Researcher: The binder covers a patch of strands and loops, with acidic, polar and hydrophobic side chains, on a lipoyl-binding domain-containing protein from Bacillota.

The target sequence: MSFVRFSIRPLLRRYGRKEISKMKTEVKVPLFAEGATKIKINQWLFEVGDKVKAGENLVEATTDKISIHIEAPTSGVLVKKLVEEDDTVLIDQVIAIIADEKED

The starting design, a helical minibinder of 81 residues: GPALPAEFVRLVKRALNRYRRYLARNGLPPGPFAPLFALSDRKLRAFAQQEPRAFLDQVRALRRDPLYRAFLREDPRAFFQ

Structure prediction before any mutation:
Amino acid sequence: MSFVRFSIRPLLRRYGRKEISKMKTEVKVPLFAEGATKIKINQWLFEVGDKVKAGENLVEATTDKISIHIEAPTSGVLVKKLVEEDDTVLIDQVIAIIADEKED
Amino acid sequence: GPALPAEFVRLVKRALNRYRRYLARNGLPPGPFAPLFALSDRKLRAFAQQEPRAFLDQVRALRRDPLYRAFLREDPRAFFQ
């Protein structure tokens, strides 16, 4: 008569989605070259909310007189910028957060 | 003439970044607007404030560029309809 079949899978799927969507990757300043001690952010190439692909240039930076790029380490969505134009940054400093794209 | 609004310059910068990304993702060269792509936010604002007519000429040239117009059809969120 009035059977409502509740599947436990939709509930588990919902909770599992939260765990998957919590995957976040820190973007760190890599070691570019021996002797490159001052790294200055020149410009951001993406905005918060943009989808990024692994290997794409997120940030243009400069050392001495040479332009360099800091690349996205993983694909996802750029969810936070931690540094601004003209900031000086250090090797291993976290400069951005990329979140795994949600399933939609 | 009067200074260009900061919001307008920010919209131009957003459009330049999205167009630069479109070109790179499609394996296309930076084209005639490469000098604009090289300008940081601060330098682009300075250009707009110091030479507003030249800045507007560049914006109009961008809007008329056939490849930029093709990009707009693929990403309607891009600057200037």

Modeller: All structures and binding effects here come from computation, not measurement. Each trial mutates the running best, initially the starting design, and is compared with it.

Researcher: The first trial pairs Arg18→Asp with Arg20→Phe in helix 1. Binder Arg18 forms a salt bridge with target Glu47, and Arg20 rests against target Leu45. What happens?

Modeller: A predicted loss. The variant has no reliable placement on the target. Asp18 may repel Glu47, but the mutations' effects aren't separated here.

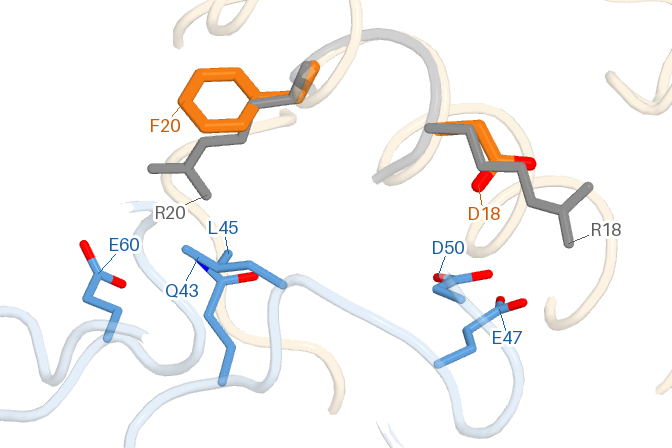
Arg18→Asp and Arg20→Phe overlaid on the earlier pose, with old side chains gray, new ones orange, and target Leu45, Glu47 and their neighbors blue. Here and below, any dashes link polar atoms that lie close in one sampled model; the text counts only contacts that most of the models share.

Researcher: What about Arg18→Phe with Leu39→Asp? Arg18 has that salt bridge, while Leu39, in a binder loop, only grazes target Gln43.

Modeller: The pair gives a predicted loss, and its binding position is uncertain. Removing a positive charge and adding a negative one probably suits this acidic surface poorly.

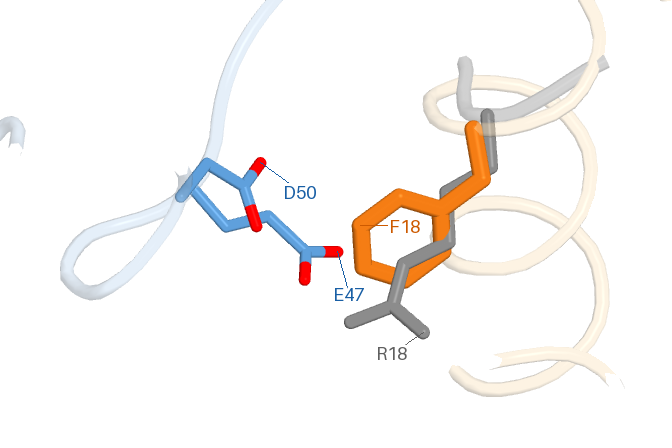
Arg18→Phe overlaid on the earlier pose, near target Glu47 and Asp50.

Researcher: And Lys13→His with Arg14→Lys in helix 1? Lys13 hydrogen-bonds to target Gln43, and Arg14 lies against target Glu47, forming a salt bridge.

Modeller: The prediction is a loss, with no dependable contacts to inspect. Histidine is shorter than lysine, and lysine lacks arginine's broad hydrogen-bonding group, so either could be responsible.

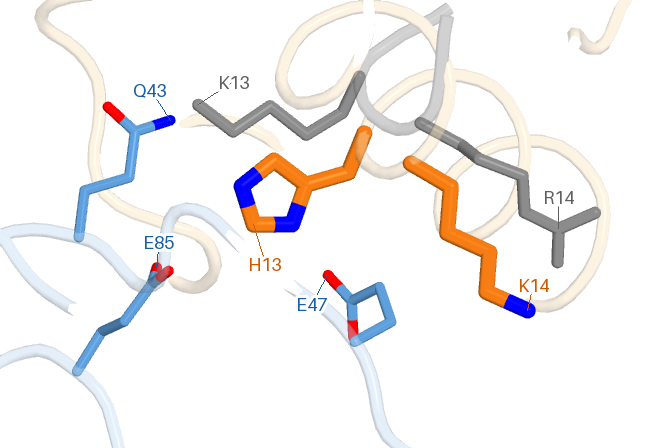
Lys13→His and Arg14→Lys, with target Gln43, Glu47 and Glu85.

Researcher: Next are Arg21→Thr and Arg42→Gln. In helix 1, Arg21 hydrogen-bonds to the target's Leu45 backbone, touches its Phe46 and pairs with its Asp50. In helix 3, Arg42 pairs with target Asp86.

Modeller: Together they bring a predicted loss. No clear arrangement emerges, plausibly because neither neutral replacement can keep a salt bridge.

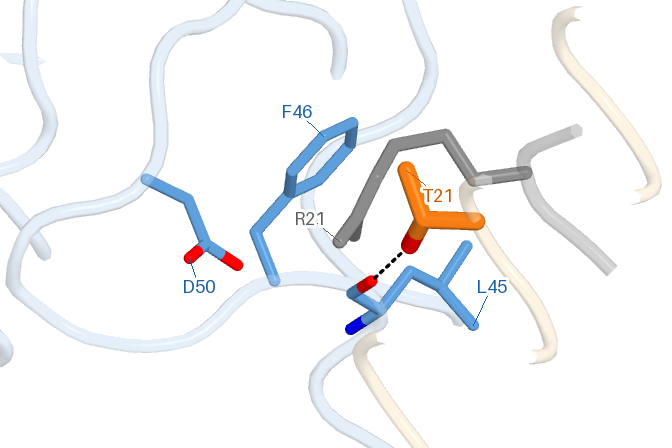
Arg21→Thr, with target Leu45, Phe46 and Asp50.

Researcher: How does Lys13→Leu fare, at the position bonded to target Gln43?

Modeller: It is a predicted loss, with the docking unresolved. Leucine's side chain cannot hydrogen-bond, and, like histidine's, it lacks lysine's reach and dependable charge, which may matter here.

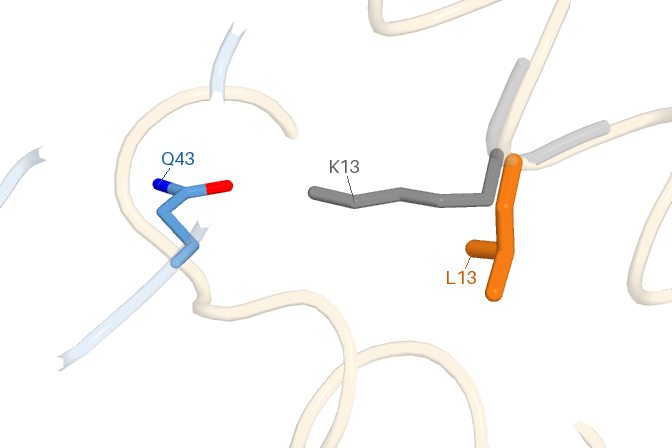
Lys13→Leu overlaid on the earlier pose, beside target Gln43.

Researcher: What does Arg20→Phe do alone, where arginine leans on target Leu45?

Modeller: It suffices for a predicted loss, leaving the placement uncertain. A ring might seem suited to leucine, but arginine's flexibility or charge may serve this site better.

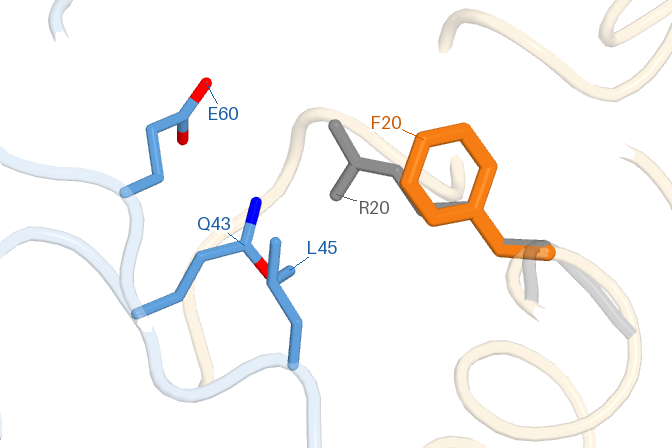
Arg20→Phe overlaid on the earlier pose, with target Gln43, Leu45 and Glu60.

Researcher: And Arg25→Tyr? This helix 1 arginine hydrogen-bonds to the target's Lys51 backbone and forms a salt bridge with its Glu56.

Modeller: A loss is predicted, without a trustworthy complex. Tyrosine is uncharged, so losing the Glu56 pairing is a likely cause.

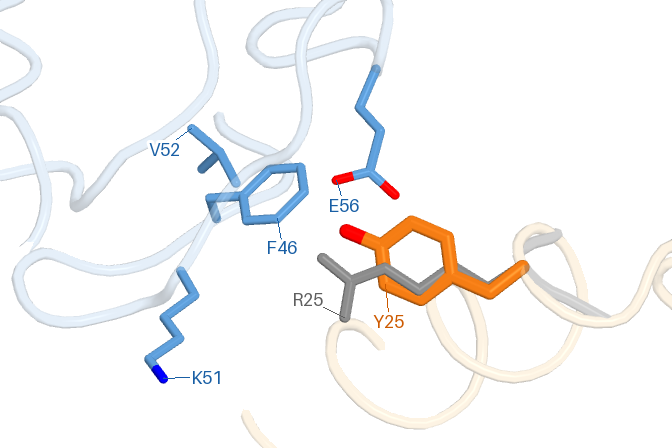
Arg25→Tyr overlaid on the earlier pose, with target Phe46, Lys51, Val52 and Glu56.

Researcher: In helix 2, Phe37 hydrogen-bonds through its backbone to target Gln43. What comes of Phe37→Trp?

Modeller: A predicted loss, with no settled binding position. A backbone contact doesn't explain that, though the larger ring might disturb the binder's own packing.

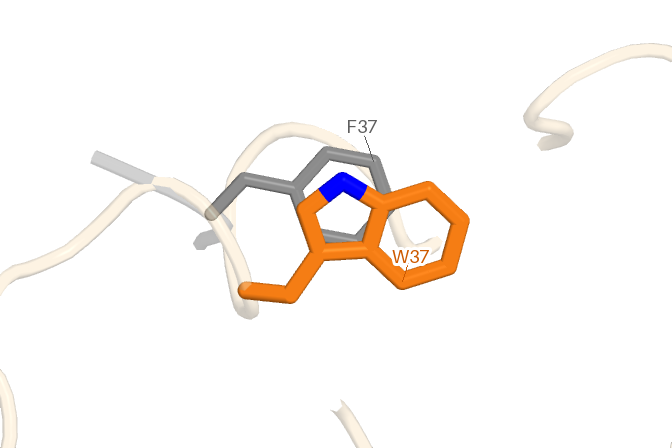
Phe37→Trp, with no target residue close enough to draw.

Researcher: What about Arg18→His, at the salt bridge to target Glu47?

Modeller: This yields a predicted loss and an uncertain interface. Histidine is mostly neutral, so, as with aspartate and phenylalanine, the missing positive charge may be the problem.

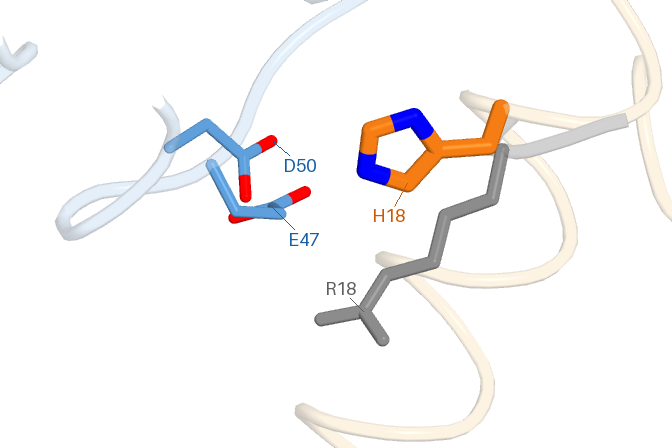
Arg18→His, with target Glu47 and Asp50.

Researcher: And Leu39→Phe, at the loop position that brushes target Gln43?

Modeller: That brings a predicted gain and becomes the running best. Phe39 still only brushes Gln43, but binder Asn17 now rests against target Leu45, and binder Arg25 approaches the like-charged target Lys53. The ring may help indirectly, by adjusting how the binder sits.

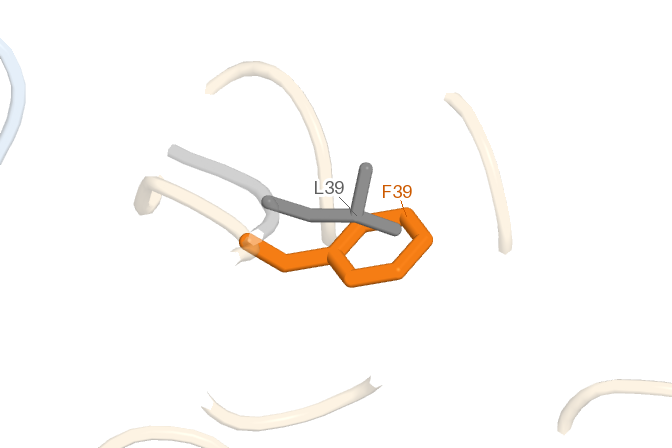
Leu39→Phe, with no target residue within drawing range.

Researcher: Next is Asp41→Arg in helix 3. Asp41 makes a backbone hydrogen bond to target Glu85, with their negative charges close together.

Modeller: The result is a predicted gain, so Arg41 joins Phe39 in the running best. The backbone bond stays, and relief of the charge repulsion is the likely benefit.

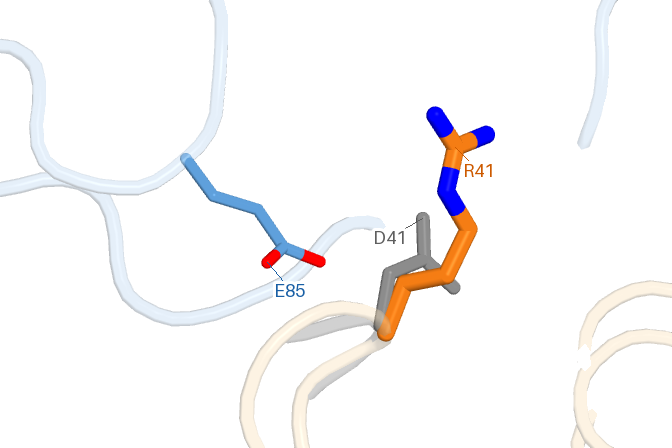
Asp41→Arg, beside target Glu85.

Researcher: What about Arg20→Phe with Arg21→Gln? Arg20 touches target Leu45, while Arg21 engages the target's Leu45 backbone, Phe46 and Asp50.

Modeller: The predicted loss is large, and the binder cannot be placed reliably. Phe20 is unfavorable alone in the starting design, so Gln21's share is unclear.

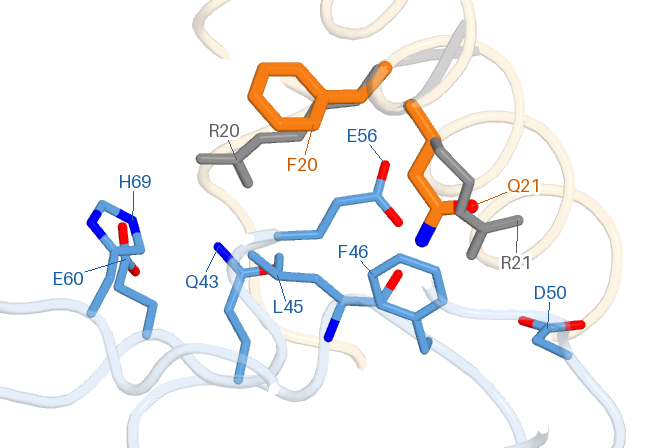
Arg20→Phe and Arg21→Gln overlaid on the earlier pose, near target Leu45, Phe46 and Asp50.

Researcher: And Arg18→Glu? In the running best, Arg18 pairs with target Asp50.

Modeller: A large predicted loss follows. Glu18 makes no lasting target contact, although binder Arg14 picks up a salt bridge to Asp50. An acid probably meets repulsion here, consistent with every tested replacement of Arg18 faring worse.

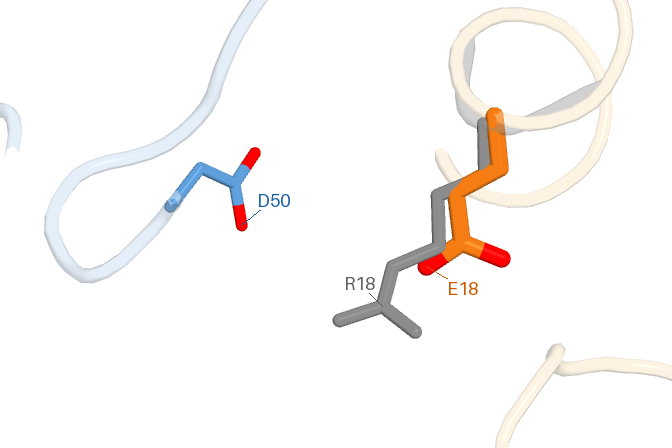
Arg18→Glu, near target Asp50.

Researcher: How about Arg21→Ile with Pro76→Ala? Arg21 still engages target Leu45, Phe46 and Asp50, whereas Pro76, in helix 5, has no persistent target contact.

Modeller: They give a predicted gain, and both enter the running best. Ile21 keeps only the Phe46 contact, and Ala76 gains none. Binder Arg14 now pairs with Asp50, and binder Arg25 settles against target Glu56. Isoleucine may supply hydrophobic packing that threonine and glutamine can't while Arg14 covers the charge, but neither mutation is tested alone.

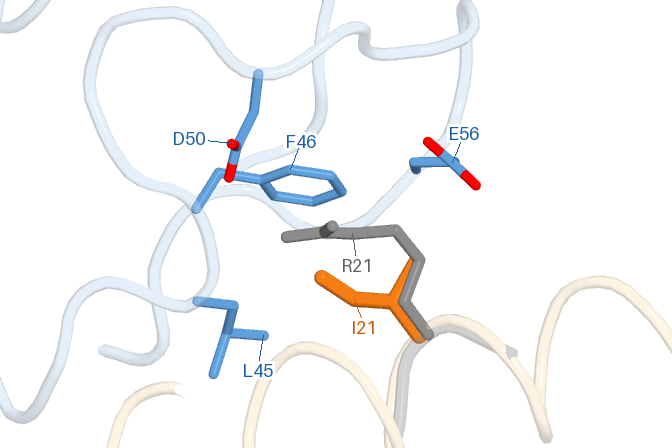
Arg21→Ile, with target Leu45, Phe46, Asp50 and Glu56.

Researcher: And Asn17→Leu in helix 1? Asn17 hydrogen-bonds to the target's Trp44 backbone and touches its Leu45.

Modeller: Predicted binding is about unchanged, so the running best keeps Asn17. Leucine loses the hydrogen bond but still touches Leu45, where hydrophobic contact may compensate.

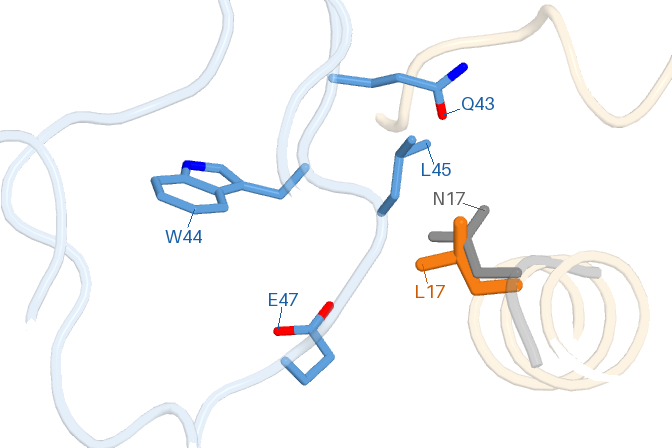
Asn17→Leu, with target Gln43, Trp44, Leu45 and Glu47.

Researcher: What does Arg25→Glu do? Arg25 bonds to the target's Lys51 backbone, sits near its Lys53, and both touches and pairs with its Glu56.

Modeller: It causes a large predicted loss, with no convincing placement. Like tyrosine, glutamate cannot keep the salt bridge, and repulsion from Glu56 probably outweighs any attraction to Lys53.

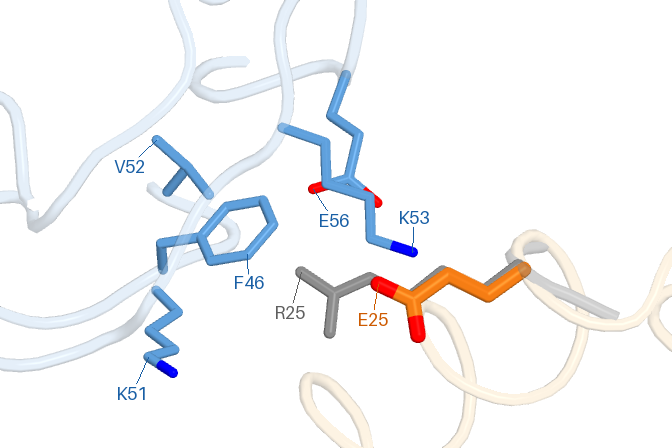
Arg25→Glu overlaid on the earlier pose, near target Lys51, Lys53 and Glu56.

Researcher: Which design is best overall?

Modeller: The one carrying Arg21→Ile, Leu39→Phe, Asp41→Arg and Pro76→Ala. It shows a large predicted gain over the start, with a confidently modelled interface.

Its sequence: GPALPAEFVRLVKRALNRYRIYLARNGLPPGPFAPLFAFSRRKLRAFAQQEPRAFLDQVRALRRDPLYRAFLREDARAFFQ

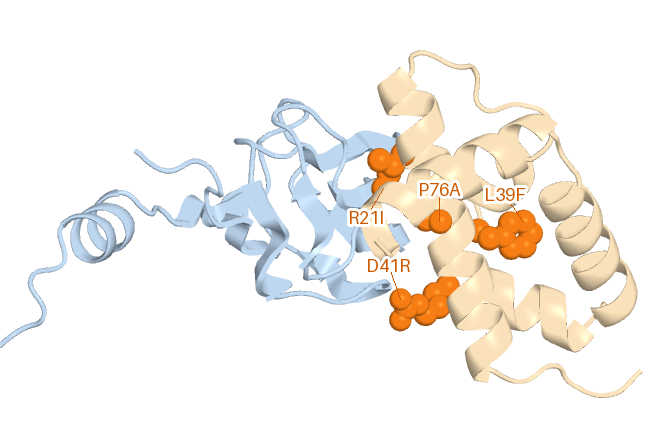
The whole final complex, target pale blue and binder pale orange, with side chains that differ from the start as orange spheres.

Researcher: So what does this target want from a binder?

Modeller: The predictions favor positive charges around a small hydrophobic center. On binder helix 1, Asn17 and Arg20 cover target Leu45, and Ile21 covers target Phe46. Around them, binder Lys13 hydrogen-bonds to target Gln43, while binder Arg14 and Arg25 pair with target Asp50 and Glu56, respectively. On helix 3, Arg42 pairs with target Asp86, and Arg41 keeps its backbone bond to target Glu85 while, in the final model, also pairing with target Glu47.

They also favor Arg18, Phe37 and Phe39 in the binder, although Arg18 has no steady final contact, Phe37 bonds through its backbone, and Phe39 lies at the margin. Position 17 accepts asparagine or leucine. The changes to avoid are acids at binder positions 18, 25 and 41, histidine at 18, leucine at 13, phenylalanine at 20, tyrosine at 25 and tryptophan at 37.